The target is an RNA polymerase sigma-70 domain-containing protein from an Alphaproteobacteria bacterium: MSLLADERQNPEETFEDFNDKNIKKDFINKAIDTLNEREKTIIRLRKFREKSITLDELGQKLKISKERVRQIETKALEKLKKSLLDISQQNKEFFI

The starting binder is a 112-residue nanobody: EVQLVESGGGLVQAGGSLRLSCVASGITISDHSMAWYRQPPGNERDWVATIGDTSTSYADSVKGRFTVSRDNAKNTLYLQMNSLEPEDTATYYCWDADGDIWGQGTLVTVSS

The predicted pose of the binder on its target:
């Protein structure tokens, strides 16, 4: 098994590290619940799908530039990371 | 301009209750995810509770004792704290997750 191949990931790999550790679904859902609707839409279509939509396609759907989509996605990922880290530090049963 | 103003802190004996308030201006709190944090004396700021779109979450240390809620008509976030313990002594902060805005804090001291 090649560990280097597994770590050739884009920025979403940090978020998937939580998923790979079998985080309880309730905590993931609570973290997602902290996002506003635009952030949820972008994250669901970009990060929670096997085949993610491109920034250009999502920008067209939301009627904003692809650069604005990237900015919102970055903020949403930062909010998710902070929420999951907070929960993990204060909840002993965070992992399954 | 967005402001969050906490109040309701004070001195209380162990086993007592307090309700903290966080009055928001410049935002509509029903549109935002809001949270409470606390900073015990000499320690880092710890997450306590979050109220999101449809759910709430709590740190293990306060689960069953604390309840976060909001009153949209008053644009106010609440933290009801019951069965207080000396370990709950801290400055409590209200946080707007969407705007990344903090209140100035309200001190809670729980005496044994």

The site is mostly helical. The binder's CDR2 loop lies along target Lys30 and Asp33, and its CDR1 touches target Thr34. Its CDR3 reaches target Lys75, Lys79 and Lys82, while framework residues meet the target between Asp86 and Lys92. Numbering runs sequentially along each chain and follows no antibody scheme.

All structures and outcomes here are model predictions, untested by experiment. Every mutation is in the binder, and each mutant is built from and compared with the working design, the best one so far.

## Mutant 1

Problem: Tag the predicted binding of Ser57Leu + Ala97Ser + Asp98Lys as better, worse or a tie.

Solution: Worse. Binder Ser57 rests against target Lys30, Ala97 grazes target Lys79, and Asp98 forms a salt bridge with that same lysine. The mutant has no reliable pose. Reversing the charge at 98 could turn attraction into repulsion, but the three effects cannot be separated.

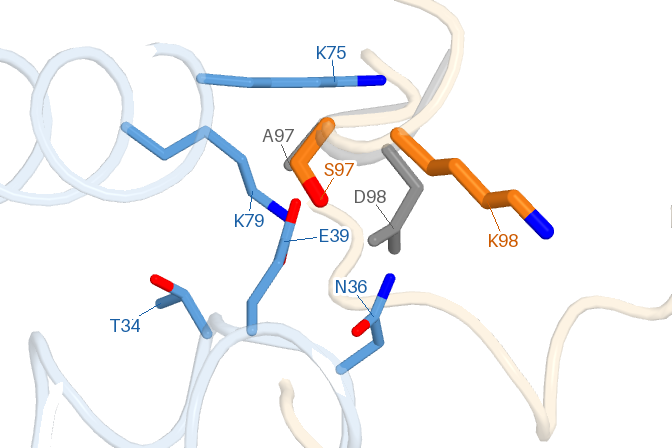
Asp98Lys and Ala97Ser are overlaid on the earlier pose near target Glu39, Lys75 and Lys79, with old side chains gray, new ones orange and target residues blue. These views use one predicted model apiece and draw its polar contacts as dashes; some don't hold up in repeat predictions, and the text doesn't count them.

## Mutant 2

Problem: How is Gly52Lys + Asp53Gly + Ala97Phe predicted to bind compared with the working design?

Solution: Far more weakly. Binder Asp53 makes backbone hydrogen bonds with target Asp33 and a salt bridge with target Lys40. Glycine cannot keep that bridge and may loosen the loop, while 52 and 97 gain bulk where they only brush the target. With no dependable placement, the cause stays open.

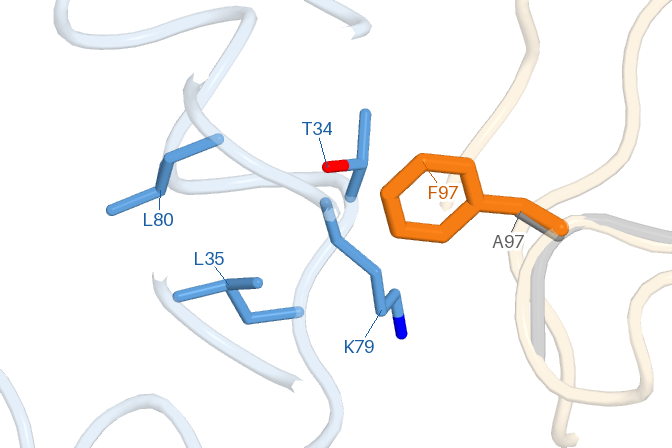
Ala97Phe is overlaid on the earlier pose beside target Thr34, Leu35, Lys79 and Leu80.

## Mutant 3

Problem: Is Asp98Gln predicted to bind more strongly?

Solution: No, it appears to bind far more weakly, and its position is uncertain. Neutral glutamine cannot replace the salt bridge from binder Asp98 to target Lys79. That attraction probably outweighs any repulsion between the aspartate and nearby target Glu39.

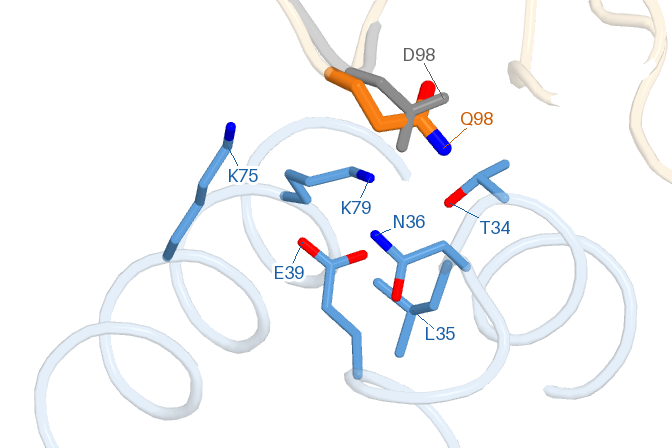
Asp98Gln is overlaid on the earlier pose near target Glu39, Lys75 and Lys79.

## Mutant 4

Problem: Does Asp53Gly + Ala97Phe bring about stronger predicted binding?

Solution: No, modelled binding weakens greatly, leaving no trustworthy pose. This is mutant 2 without Gly52Lys, so the remaining pair suffices for the loss. A more flexible CDR2 lacking its bridge to target Lys40, or a ring crowding target Lys79, could be responsible.

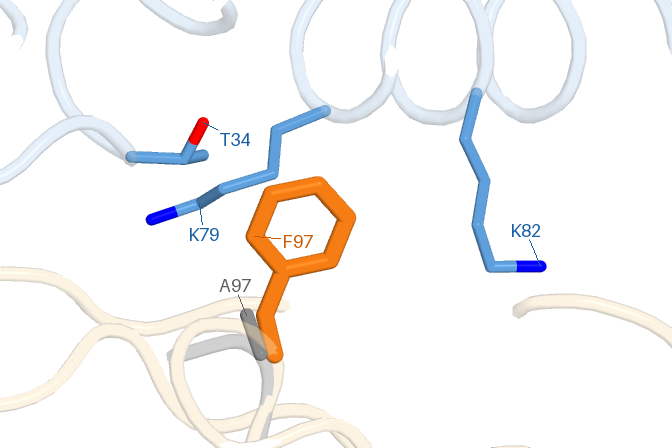
Ala97Phe is overlaid on the earlier pose near target Thr34, Lys79 and Lys82.

## Mutant 5

Problem: Tag the predicted binding of Ser33Asp + Ser57Gly + Asp98Asn as better, worse or a tie.

Solution: Worse, by a wide margin, with no settled arrangement. Binder Ser33 and Ser57 ordinarily pack against target Thr34 and Lys30, and either contact may suffer. Asparagine also removes the charge facing target Lys79, echoing mutant 3, though it is not tested alone.

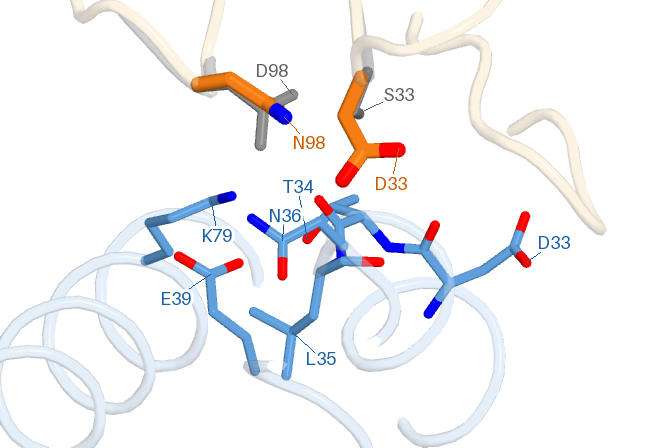
Asp98Asn and Ser33Asp are overlaid on the earlier pose near target Asp33, Thr34 and Lys79.

## Mutant 6

Problem: How is Gly52Tyr + Thr54Ser predicted to bind compared with the working design?

Solution: Much more weakly, and it cannot be placed reliably. Binder Thr54 hydrogen-bonds to target Asp33, and serine retains the hydroxyl to do so. The likelier difficulty is a large ring at binder position 52, where glycine already skims that aspartate.

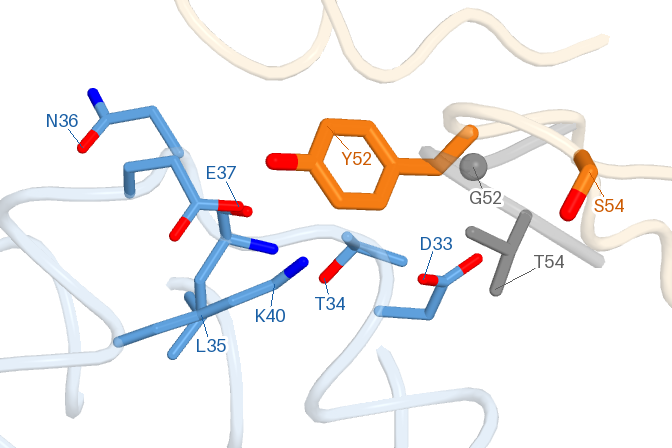
Gly52Tyr and Thr54Ser are overlaid on the earlier pose along target Asp33 to Glu37.

## Mutant 7

Problem: Is Thr54Ser + Trp95Tyr predicted to bind more strongly?

Solution: Yes, it appears to, and both mutations enter the working design. Binder Ser54 keeps the backbone and side-chain hydrogen bonds to target Asp33, and Tyr95 packs against target Lys82 as tryptophan does. Elsewhere, binder Asp60 gains a hydrogen bond to target Asn91. That may help, but neither mutation can be credited separately.

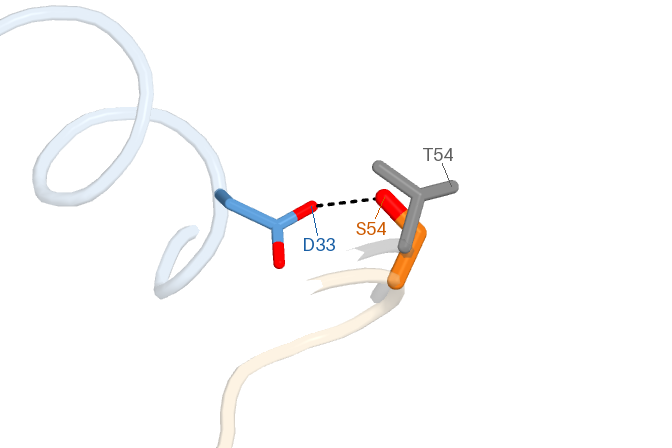
Thr54Ser is shown beside target Asp33.

## Mutant 8

Problem: Does Ser33His + Ser55Arg + Ala59Val bring about stronger predicted binding?

Solution: No, modelled binding drops sharply and the pose becomes unclear. Three small binder residues grow: Ser33 against target Thr34, Ser55 against target Asp33 and Ala59 against target Gln90. Arginine could attract an aspartate, but may be too long to reproduce serine's close hydrogen bond. Any of the three could interfere.

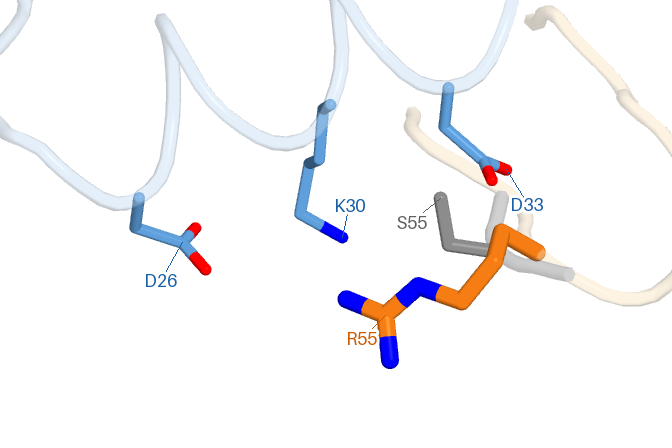
Ser55Arg is overlaid on the earlier pose near target Asp26, Lys30 and Asp33.

## Mutant 9

Problem: Tag the predicted binding of Ser55Ile as better, worse or a tie.

Solution: Much worse, with no credible placement. Binder Ser55 bonds to target Asp33 through both backbone and hydroxyl. Isoleucine removes the hydroxyl and would set a branched hydrocarbon beside a carboxylate, suggesting that this position needs a small hydrogen-bond donor.

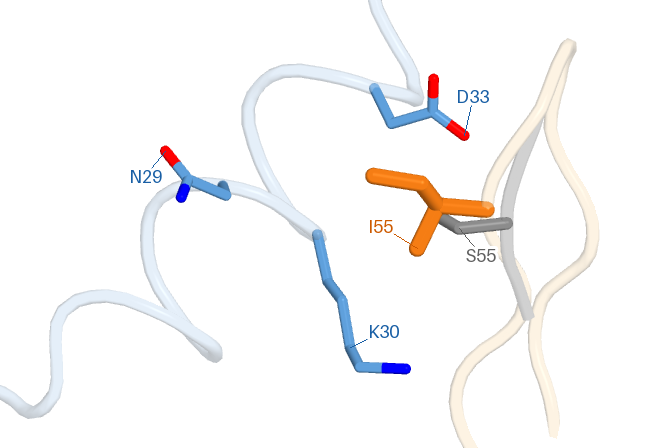
Ser55Ile is overlaid on the earlier pose near target Asn29, Lys30 and Asp33.

## Mutant 10

Problem: How is Gly52Ala predicted to bind compared with the working design?

Solution: Far more weakly. Binder Gly52 only grazes target Asp33, yet one added methyl group leaves the complex without a dependable pose. The contacts do not explain so large an effect; in this sequence, the loop may be sensitive to small shifts.

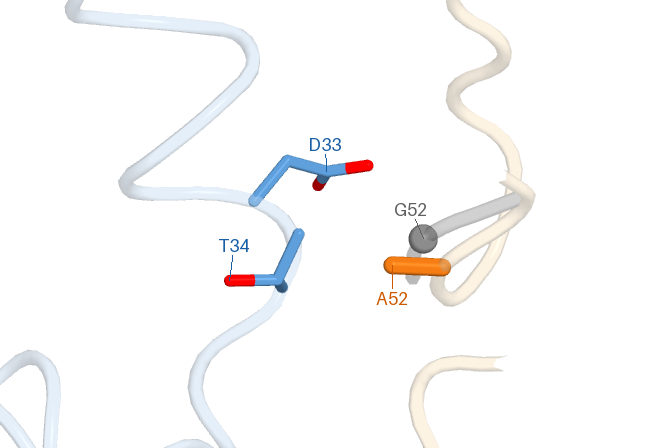
Gly52Ala is overlaid on the earlier pose beside target Asp33 and Thr34.

## Mutant 11

Problem: Is Ser33His + Tyr95Asp predicted to bind more strongly?

Solution: No, it appears far weaker, and its orientation is unresolved. Aspartate might pair with target Lys82, but it gives up the broad surface that binder Tyr95 lays against that lysine. Histidine may also crowd target Thr34, so the loss cannot be assigned.

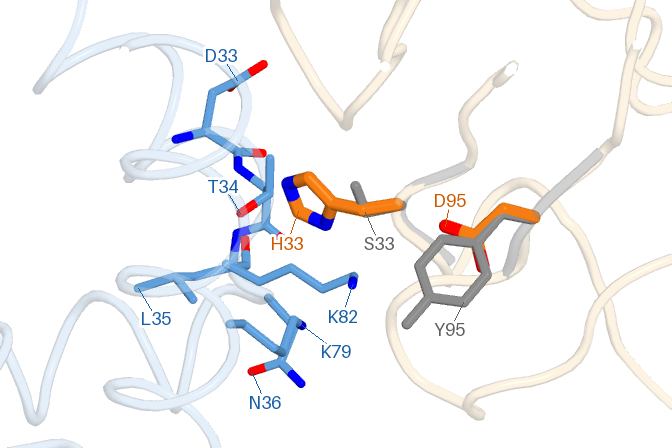
Ser33His and Tyr95Asp are overlaid on the earlier pose near target Thr34, Lys79 and Lys82.

## Mutant 12

Problem: Does Gly52Gln + Asp53Arg + Ala59Ile bring about stronger predicted binding?

Solution: No, computed binding falls steeply, with no reliable new contacts to read. Binder position 53 reverses its charge near target Asp33, Glu37 and Lys40, while 52 and 59 grow beside target Asp33 and Gln90. Crowding is plausible, but this combination says little about each mutation.

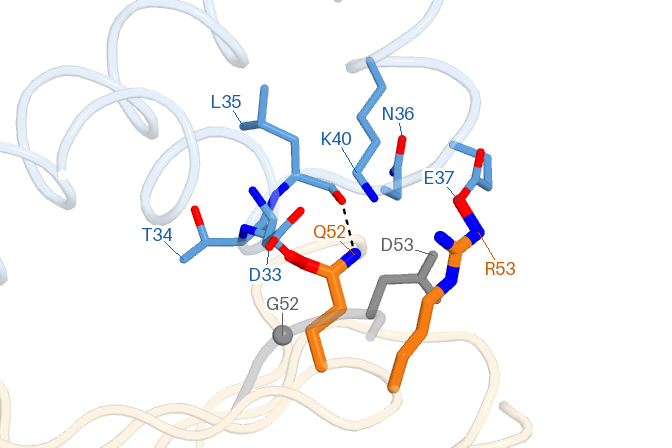
Asp53Arg and Gly52Gln are shown near target Asp33, Glu37 and Lys40.

## Mutant 13

Problem: Tag the predicted binding of Asp53Arg as better, worse or a tie.

Solution: Better, and it joins the working design. Binder Arg53 keeps the backbone bonds to target Asp33, adds a hydrogen bond to the backbone of target Thr34, and packs along target Thr34, Leu35 and Asn36. It also ends the like-charge pairing with target Asp33 and Glu37. These gains apparently outweigh losing the bridge to target Lys40 and approaching positive target Lys79. Mutant 12's loss therefore seems to involve its other mutations.

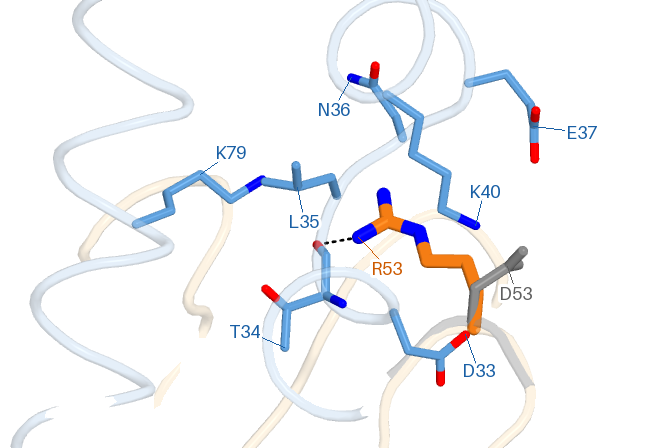
Asp53Arg is shown among target Asp33 to Glu37, Lys40 and Lys79.

## Mutant 14

Problem: How is Gly52Phe predicted to bind compared with the working design?

Solution: Much more weakly, without a well-defined pose. A ring at binder position 52 probably cannot fit beside target Asp33 while the neighboring residues keep their hydrogen bonds. This agrees with the earlier mutants carrying lysine, tyrosine or glutamine here.

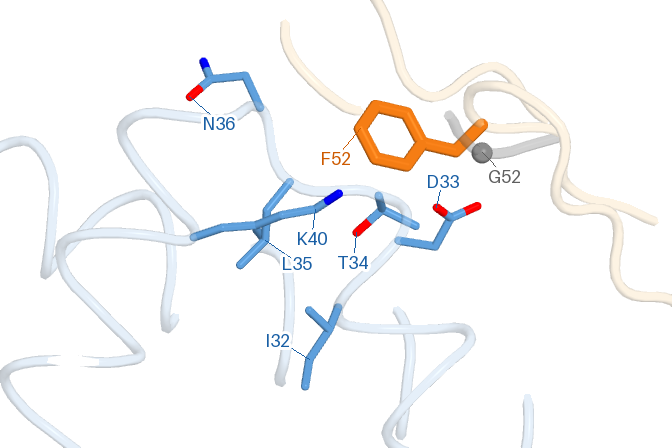
Gly52Phe is overlaid on the earlier pose near target Ile32 to Asn36 and Lys40.

## Mutant 15

Problem: Is Ser57Ile predicted to bind more strongly?

Solution: No, it appears comparable, so the working design keeps serine. Binder Ile57 extends the packing from target Lys30 to hydrophobic target Phe27 and Ile87, and binder Ser55 now touches Lys30 too. Meanwhile, binder Arg53 stops packing against target Thr34, and binder Asp98 is no longer close to target Glu39. The added contacts yield no net predicted gain.

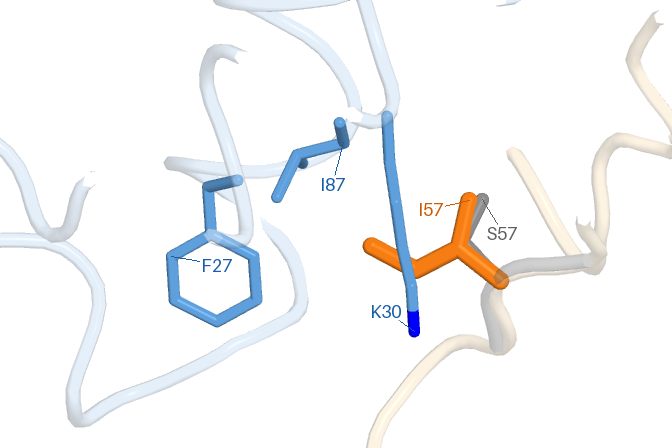
Ser57Ile is shown with target Phe27, Lys30 and Ile87.

## Mutant 16

Problem: Does Gly52Ala + Ser57Thr + Gly99Leu bring about stronger predicted binding?

Solution: Yes, modelled binding strengthens, and all three are carried forward. Binder Ala52 packs against target Asp33 and Thr34, and Thr57 reaches target Ile87 as well as Lys30. Leu99, like the glycine it replaces, makes no lasting target contact. Binder Arg53 loses its packing on target Thr34, and binder Asp98 its proximity to target Glu39.

No single mutation earns the credit. Since Gly52Ala alone does badly in mutant 10, its effect seems to depend on context, perhaps on binder Arg53 or the two accompanying mutations.

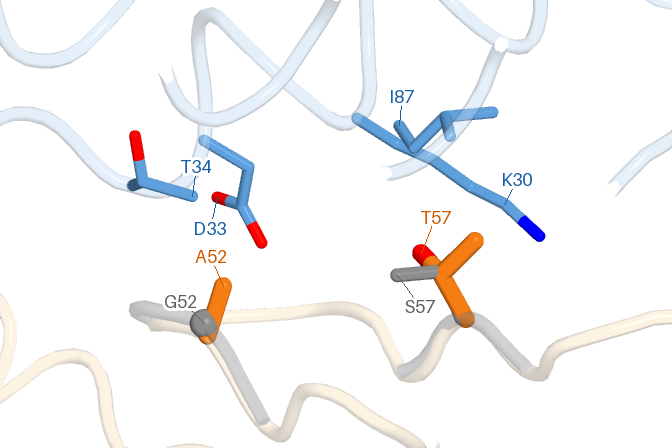
Ser57Thr and Gly52Ala are shown with target Lys30, Asp33, Thr34 and Ile87.

## Mutant 17

Problem: Tag the predicted binding of Tyr95Ser as better, worse or a tie.

Solution: Far worse, and its placement is unreliable. Serine keeps a hydroxyl but lacks the ring that binder Tyr95 presses against target Lys82. With tryptophan also accepted here, aromatic surface appears to be what matters.

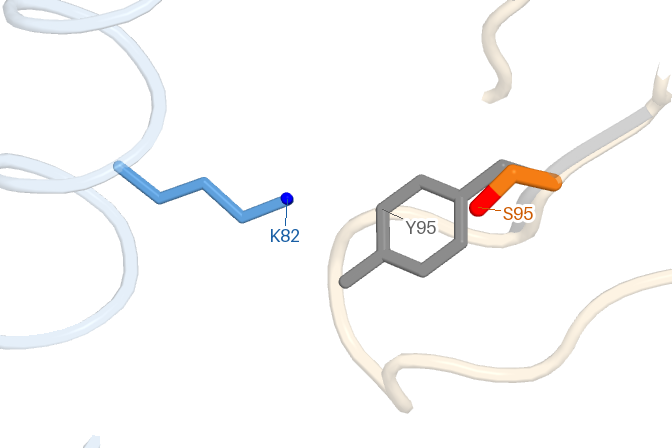
Tyr95Ser is overlaid on the earlier pose beside target Lys82.

## Mutant 18

Problem: How is Ala52Tyr + Arg53Gly predicted to bind compared with the working design?

Solution: Far more weakly, with no convincing pose. Tyrosine likely overfills the space that binder Ala52 occupies against target Asp33 and Thr34, while glycine removes the arginine side chain lying along target Leu35 and Asn36. Either could account for the loss.

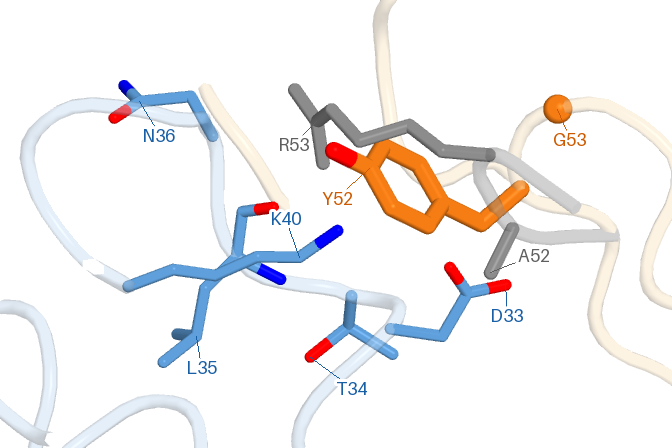
Arg53Gly and Ala52Tyr are overlaid on the earlier pose near target Asp33 to Asn36 and Lys40.

## The resulting design

The best design overall is mutant 16, carrying Gly52Ala + Asp53Arg + Thr54Ser + Ser57Thr + Trp95Tyr + Gly99Leu. It is predicted to bind far better than the start, with moderate confidence in its interface.

Its sequence is: EVQLVESGGGLVQAGGSLRLSCVASGITISDHSMAWYRQPPGNERDWVATIARSSTTYADSVKGRFTVSRDNAKNTLYLQMNSLEPEDTATYYCYDADLDIWGQGTLVTVSS

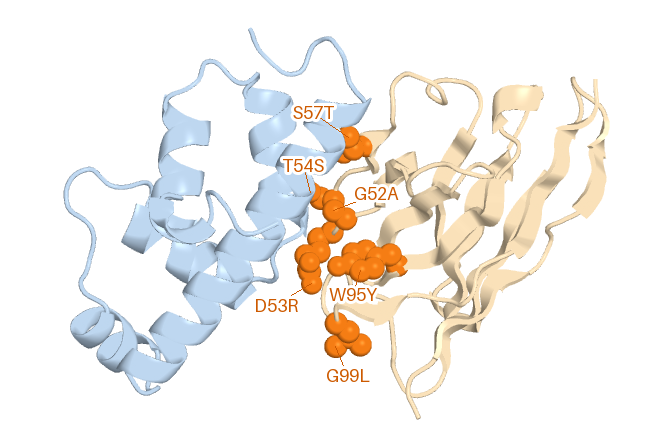
The whole final complex is shown with the target pale blue, the binder pale orange and side chains that differ from the start as orange spheres.

## What this target wants

The predictions favor a CDR2 that wraps target Asp33 in hydrogen bonds, using the backbone of binder residues 53 to 55 and hydroxyls at 54 and 55. Arginine at 53 extends that contact along the adjoining target loop. Binder position 52 should stay tiny, with alanine favored only in a suitable context. Position 57 accepts serine, threonine or isoleucine against target Lys30.

In CDR3, the predictions favor an aromatic ring at 95 against target Lys82 and aspartate at 98 opposite target Lys79. Binder framework residues Tyr37, Trp47 and Asp60 hold the target stretch from Asp86 to Lys92, although none is tested by mutation.

The changes to avoid in the binder are bulk at 52, a hydrophobic replacement for Ser55, and loss of the ring at 95 or the charge at 98. Glycine at 53 and larger residues at 33, 59 or 97 also accompany weaker predicted binding, but only in combinations, so those warnings are less certain.